# Reshaping a minibinder for a Pontosvirinae AP2/ERF domain protein

Our target is an AP2/ERF domain protein from Pontosvirinae, possibly just one domain of it.

Target sequence: MSKLVCGVGVNDSDSPVCDCPYYTRWASMLNRCYGGRKVSHDDCEVCEDWKTFSNFKDWMKNQDWKHLELDKDLRVPNSRTYSPDTCMFIPQRINTMFVGMRTPRGKYPVGVRKLGGKRNKPYSASCFYEGKRTYLGSFTSPEEAAEAYLEHKQQLAYKEAVNTSNPLLRDALLKYINSGELKI

Starting binder sequence: QSSKRTRQLRIFAQYLGMPPDEPENIDAAYEAVKEFIEAKFSGKRRERLLAILRETYEAAKAH

Structure prediction before any mutation:
């Protein structure tokens, strides 16, 4: 039948792959880029070398990947390509921290909500992080609320940069904070 | 705005728990945060915090 995973991937493994963490991550990556109607990724692709399973596996074996998520966006913001130069494994909490900031959602900026009733400060900012929602204040404009949200996210990013032992992750977090360009 | 040039240092200072201040310029902001780190932290944590401070300062100064 077809030898190609998601129409593009060559599985050149000589071993069963049903419990292989390298295959699971490789197949998931291909499915995000080339699978049917996955809406979490708009336009992404996989570099040519990584369309062959053994090449991806060889790269992944040299990464600290256990209990971490493959990410292509933090090292190279706005990258559309999975490759050794764009990817790293990061904690899920960091991956989810930046998802909303990459793609605007809803009527108000991420983290901003309009409170009901008559209020002097009708716009609230809050941030969900590690299973806890933190209230950041109420404001007269959605722009002020969005700024409070951004400042809080940047404080969380500094916390992650201070505490990580991964120098690539630290550098990516600091560049993200210092870029001056957050797409909302 | 000149306040945007110190913004990342202010945000880092807020993370550290430093009381708000109004430094005259970016160099004064850097020195204030540096003094706070040297007074409050020690060992490898201090070294890491000072390294992050320097990188943040160099990025802000380049504006």
């Amino acid at each position: 039948m077809s030898k190609l995973v998601c129409g593009v991937g060559v599985n050149d493994s000589d071993s069963p792959v049903c419990d292989c963490p390298y295959y699971t991550r490789w197949a998931s990556m291909l499915n995000r880029c080339y699978g049917g109607r996955k809406v979490s990724h708009d336009d992404c692709e996989v570099c040519e070398d990584w369309k062959t399973f053994s090449n991806f596996k060889d790269w992944m074996k040299n990464q600290d990947w256990k209990h971490l998520e493959l990410d292509k966006d933090l090292r190279v913001p706005n990258s559309r390509t999975y490759s050794p130069d764009t990817c790293m494994f990061i904690p899920q909490r960091i991956n989810t921290m930046f998802v909303g900031m990459r793609t605007p959602r809803g009527k108000y900026p991420v983290g901003v909500r309009k409170l009901g009733g008559k209020r002097n400060k009708p716009y609230s900012a809050s941030c969900f992080y590690e299973g806890k929602r933190t209230y950041l204040g109420s404001f007269t404009s959605p722009e002020e609320a969005a700024e409070a949200y951004l400042e809080h996210k940047q404080q969380l990013a500094y916390k992650e940069a201070v505490n990580t032992s991964n120098p690539l992750l630290r550098d990516a977090l600091l560049k993200y904070i210092n870029s001056g360009e957050l797409k909302i | 705005q000149s306040s945007k040039r110190t913004r990342q240092l202010r945000i880092f200072a807020q993370y550290l728990g430093m009381p708000p201040d109004e430094p005259e310029n970016i160099d004064a902001a850097y020195e204030a945060v540096k003094e706070f780190i040297e007074a409050k932290f020690s060992g490898k944590r201090r070294e890491r915090l000072l390294a992050i401070l320097r990188e943040t300062y160099e990025a802000a100064k380049a504006h």

Every verdict on binding here, like every structure, is computed rather than measured.

## 1. F12S

We begin with F12S, in the binder's first helix, where Phe12 rests against the target's Tyr158. If we introduce it, the predicted verdict is impaired binding. The mutant cannot be placed reliably on the target, perhaps because serine offers that ring so little nonpolar surface. The starting design remains our incumbent, the best so far.

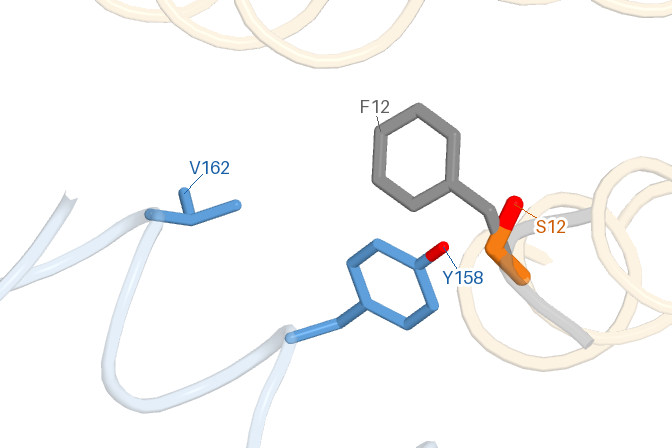
F12S is overlaid on the incumbent's pose, with the old side chain gray, the new one orange, and target Tyr158 and Val162 blue. These views use one predicted model apiece and draw its polar contacts as dashes; a bond that most other predictions lack is treated as absent in the text.

## 2. I11K+R48I+T56Y

The binder's Ile11 nestles among target Glu151, Gln154, Gln155 and Tyr158. On its third helix, Arg48 hydrogen-bonds to the backbone of target Val162, and Thr56 to target Tyr158. Introduce these changes and you get a predicted decline in binding. No dependable arrangement emerges, and we cannot apportion the blame.

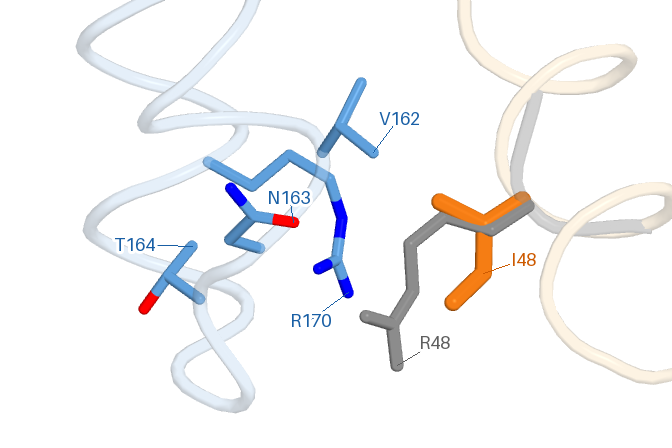
R48I is overlaid near target Val162, Asn163 and Arg170.

## 3. I11W

Now take the binder's Ile11 alone, lying against the target helix from Glu151 to Tyr158. For I11W, the computed change in binding is a decrease. The new contacts are uncertain, but tryptophan may be too bulky for this spot.

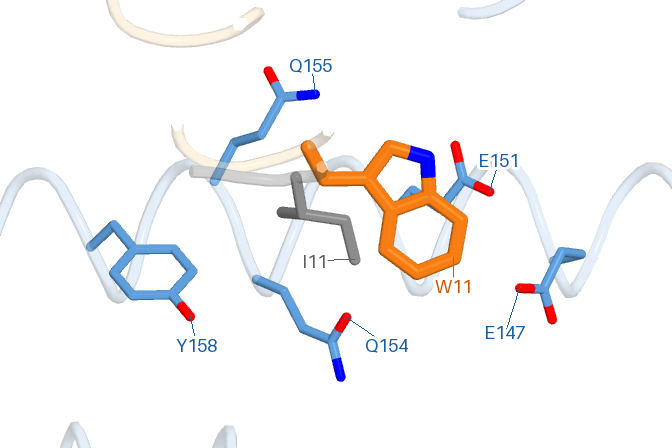
I11W is overlaid among target Glu151, Gln154, Gln155 and Tyr158.

## 4. F12V

F12V puts a small hydrophobic side chain where the binder's Phe12 meets target Tyr158. With valine in place, the binder is expected to hold the target more loosely. Its position is unresolved. Taken with serine, this suggests that the reach of phenylalanine matters.

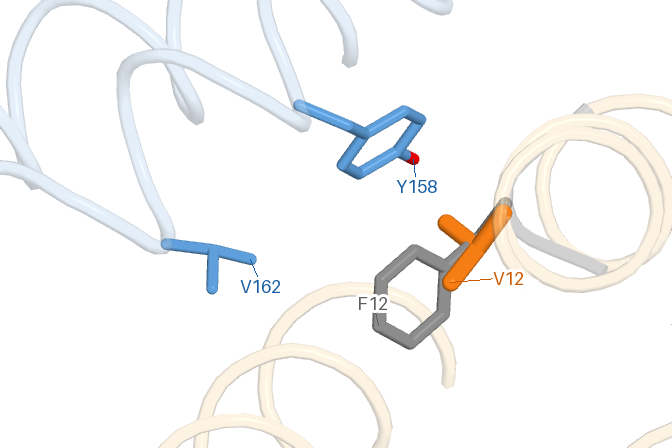
F12V is overlaid beside target Tyr158 and Val162.

## 5. Y15Q

One turn along, the binder's Tyr15 leans on target Tyr158, Lys159 and Val162. After Y15Q, modelled binding deteriorates. We get no trustworthy complex, but a polar amide is plausibly a poor cover for this largely nonpolar patch.

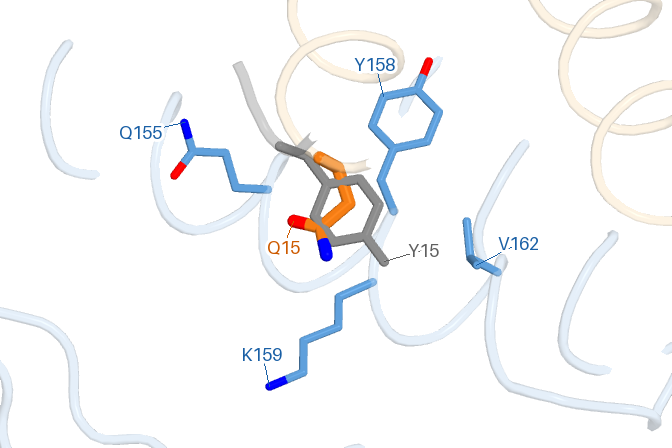
Y15Q appears with target Tyr158, Lys159 and Val162.

## 6. S3A+I11A+Y15I

The binder's Ser3 has no lasting contact with the target, while its Ile11 and Tyr15 both press on target Tyr158 and its neighbours. If all three change, the computed verdict is impairment. The docking is uncertain; shrinking two packing residues may leave gaps, though neither change is isolated.

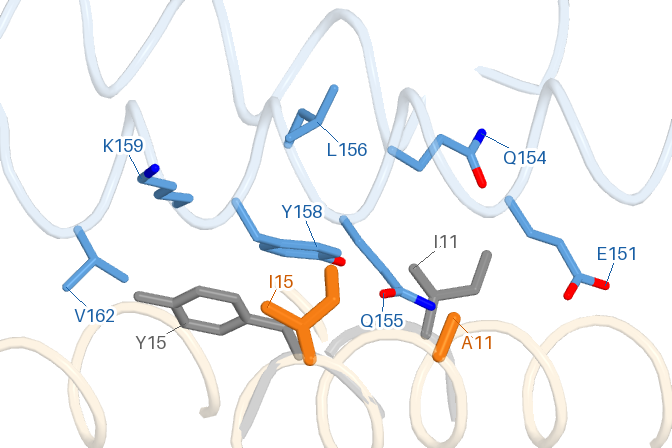
Y15I and I11A are overlaid near target Gln154, Gln155, Tyr158 and Lys159.

## 7. L49F

Over on the binder's third helix, Leu49 touches target Val162. Introduce L49F and what you get is weaker predicted binding, with no settled placement. A rigid ring probably fits this space less well than leucine.

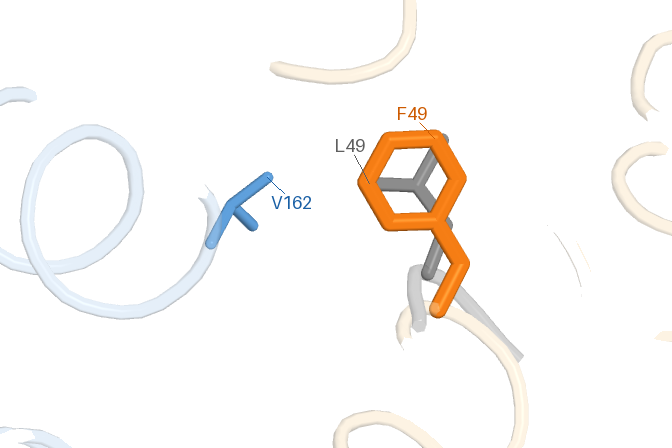
L49F appears beside target Val162.

## 8. R7A+Q8S+R10Q

The binder's Arg7 forms a salt bridge with target Glu147, its Gln8 hydrogen-bonds with target Tyr158 and Ile177, and its Arg10 grazes target Glu151. For this trio, the prediction reads as a decrease in binding. New contacts cannot be assigned, but removing positive charges beside an acidic patch is one plausible cost.

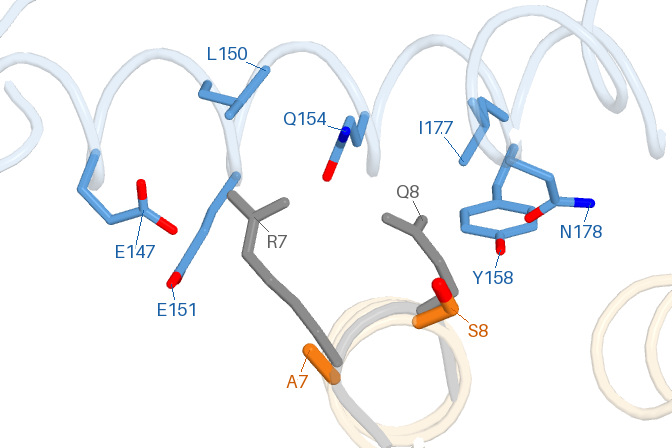
Q8S and R7A are overlaid near target Glu147, Glu151, Tyr158 and Ile177.

## 9. I11Q

Back to the binder's Ile11, whose target neighbours include polar Glu151, Gln154 and Gln155. Once I11Q is made, the binder is predicted to bind more loosely, in no clear orientation. Polar residues have carbon-rich stems too, and these may prefer a compact hydrophobic partner.

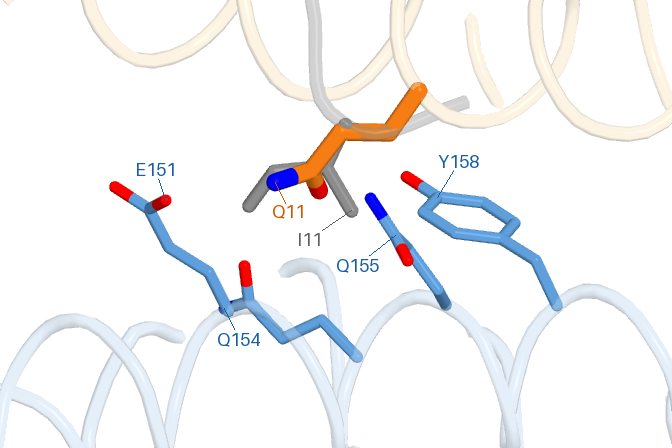
I11Q sits among target Glu151, Gln154, Gln155 and Tyr158.

## 10. Y15I+I52V+T56L

The binder's Tyr15, Ile52 and Thr56 all meet target Tyr158, and Ile52 also reaches target Val162, Arg170 and Leu174. After these changes, computed binding worsens. The geometry is unreliable, so we can only suspect that the new side chains, though hydrophobic, are poorly shaped for this surface.

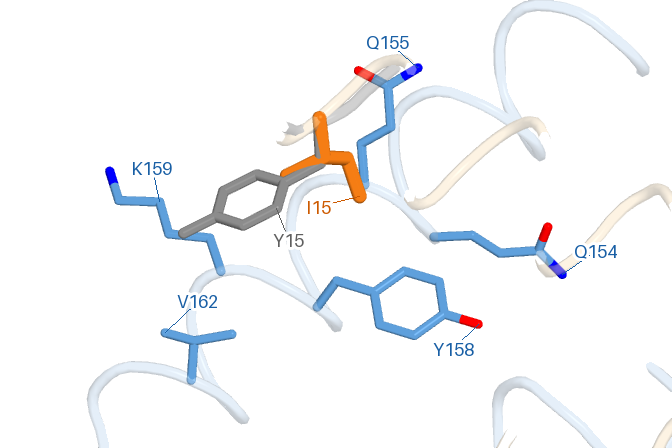
Y15I is overlaid near target Tyr158, Lys159 and Val162.

## 11. Q8N+I11Q+F12W

The binder's Gln8, Ile11 and Phe12 also converge on target Tyr158. If we replace them together, the predicted verdict is poorer binding. No convincing complex forms in the model. I11Q already loses ground alone, so we learn little about its companions.

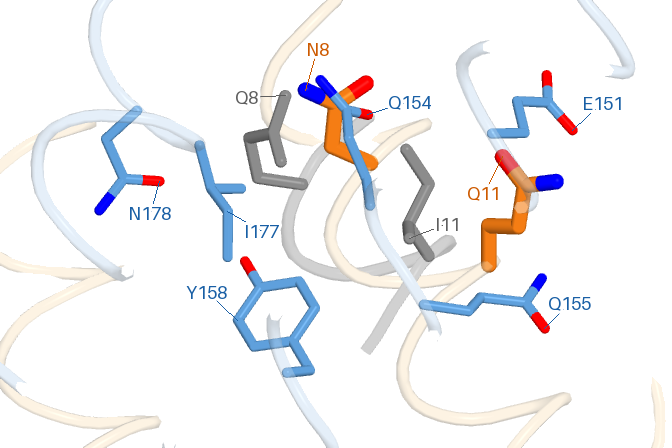
Q8N and I11Q are overlaid near target Gln154, Tyr158 and Ile177.

## 12. R7V

Here we change only the binder's Arg7, the salt-bridge partner of target Glu147. Introduce R7V and you get a decline in modelled binding. The mutant's placement is doubtful, and the likely cost is the lost charge pair.

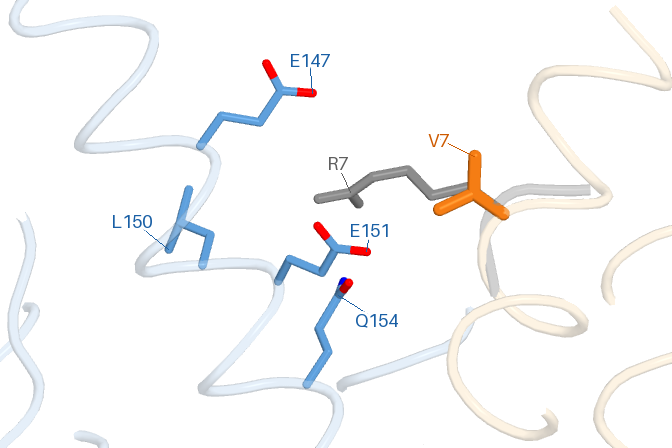
R7V appears with target Glu147, Leu150 and Glu151.

## 13. R7D

R7D reverses the charge where the binder's Arg7 pairs with target Glu147. The expected change in binding is a decrease. Again the contacts are unresolved. Aspartate may be repelled by the target's glutamates, although valine suggests that losing arginine is enough.

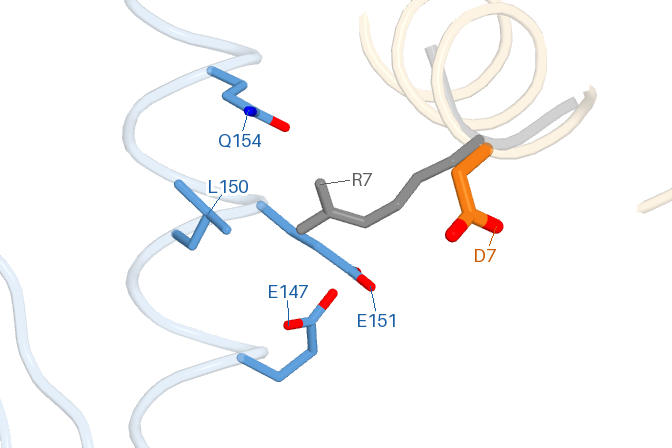
R7D is overlaid near target Glu147 and Glu151.

## 14. L49W

We return to the binder's Leu49, against target Val162. With L49W in place, the predicted grip loosens, and no definite binding mode appears. Both aromatic replacements fare worse, which suggests limited room.

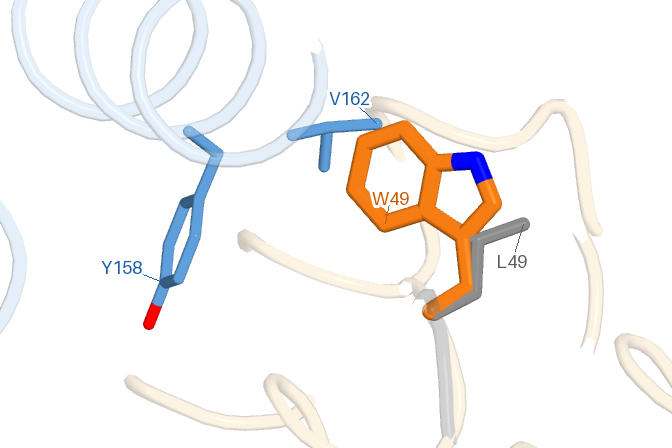
L49W is overlaid beside target Tyr158 and Val162.

## 15. R7Y+Q8V+Q14N

These changes concern polar links: binder Arg7 to target Glu147, binder Gln8 to target Tyr158 and Ile177, and binder Gln14 to target Gln155. Afterwards, predicted binding deteriorates. We cannot read new contacts with confidence. Losing arginine could suffice, but the other changes may contribute. The starting design is still our incumbent.

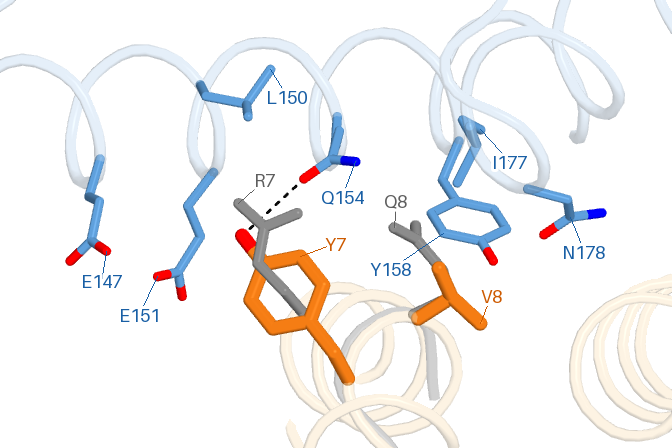
Q8V and R7Y appear with target Glu147, Tyr158 and Ile177.

## 16. R10K+Y15M+P20V

The binder's Arg10 just brushes target Glu151, its Tyr15 covers target Tyr158, Lys159 and Val162, and its loop residue Pro20 has no regular target partner. If these changes are introduced, the predicted verdict is improvement, and this mutant becomes the incumbent.

In the binder, neither Lys10 nor Val20 keeps a target contact. Met15 holds target Tyr158 and Lys159 but leaves Val162, and binder Arg48 now lies against target Arg170. Flexible, nonpolar methionine may settle here better than polar glutamine or branched isoleucine, but we cannot credit any one change.

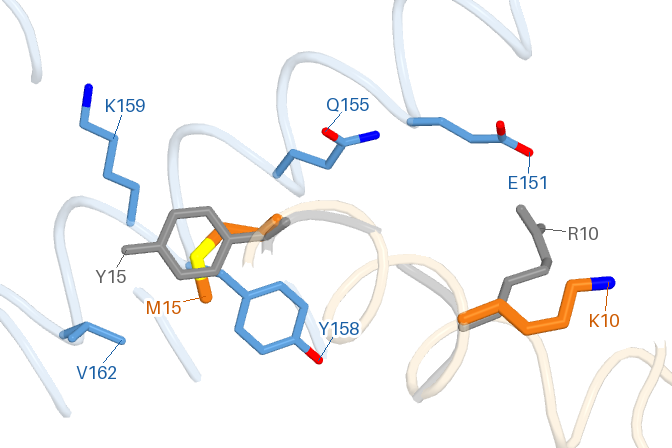
Y15M and R10K appear with target Glu151, Tyr158 and Lys159.

## 17. K10R

In our new incumbent, Lys10 has no consistent hold on the target, and K10R restores the original residue. Introduce it and you get an improvement in predicted binding. Binder Arg10 now forms a salt bridge with target Glu151, perhaps because arginine reaches farther and spreads its charge more broadly. This becomes the incumbent, retaining Y15M+P20V.

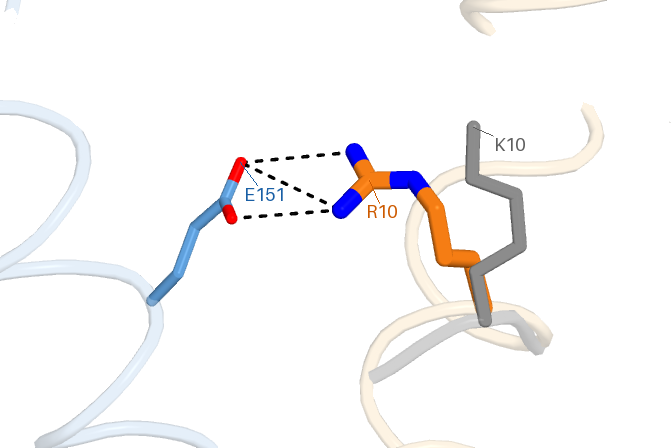
K10R appears beside target Glu151.

## 18. N25D

Asn25 lies in a binder loop, without persistent contact with the target. For N25D, the computed change in binding is a large increase, and we keep it. Binder Asp25 does not engage the target either. Elsewhere, target Tyr158 gains a hydrogen bond from binder Gln8 and loses one from binder Thr56. These contacts do not explain so large a gain; an indirect effect through loop shape or charge is possible.

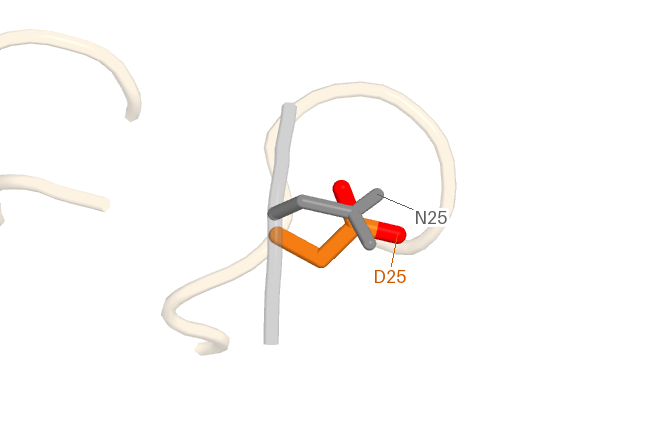
N25D is shown with no target residue near enough to draw.

## What this target wants

That last mutant is our best overall. It carries Y15M+P20V+N25D, has a confidently modelled interface, and is predicted to bind far better than the start.

Final binder sequence: QSSKRTRQLRIFAQMLGMPVDEPEDIDAAYEAVKEFIEAKFSGKRRERLLAILRETYEAAKAH

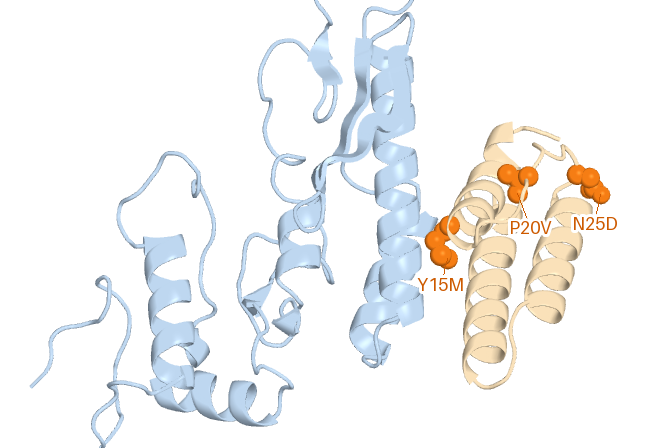
The whole final complex shows the target in pale blue, the binder in pale orange, and side chains that differ from the start as orange spheres.

So what do the predictions favor? On the binder's first helix, they favor arginines at positions 7 and 10, facing target Glu147 and Glu151. Around target Tyr158 they favor well-fitted hydrophobic side chains: the binder's compact Ile11, aromatic Phe12 and flexible Met15. Its Gln8 and Gln14 supply hydrogen bonds, though neither is tested alone.

On the third helix, the favored design sets Leu49 and Ile52 against target Val162, with binder Arg45 and Arg48 hydrogen-bonding to target Asn163 and the Val162 backbone, respectively. Away from the interface, aspartate is strongly favored at binder position 25, while Val20 is supported only together with Met15.

And the predictions advise against valine or aspartate at binder position 7, polar or oversized residues at 11, small ones at 12, glutamine at 15, and aromatic rings at 49.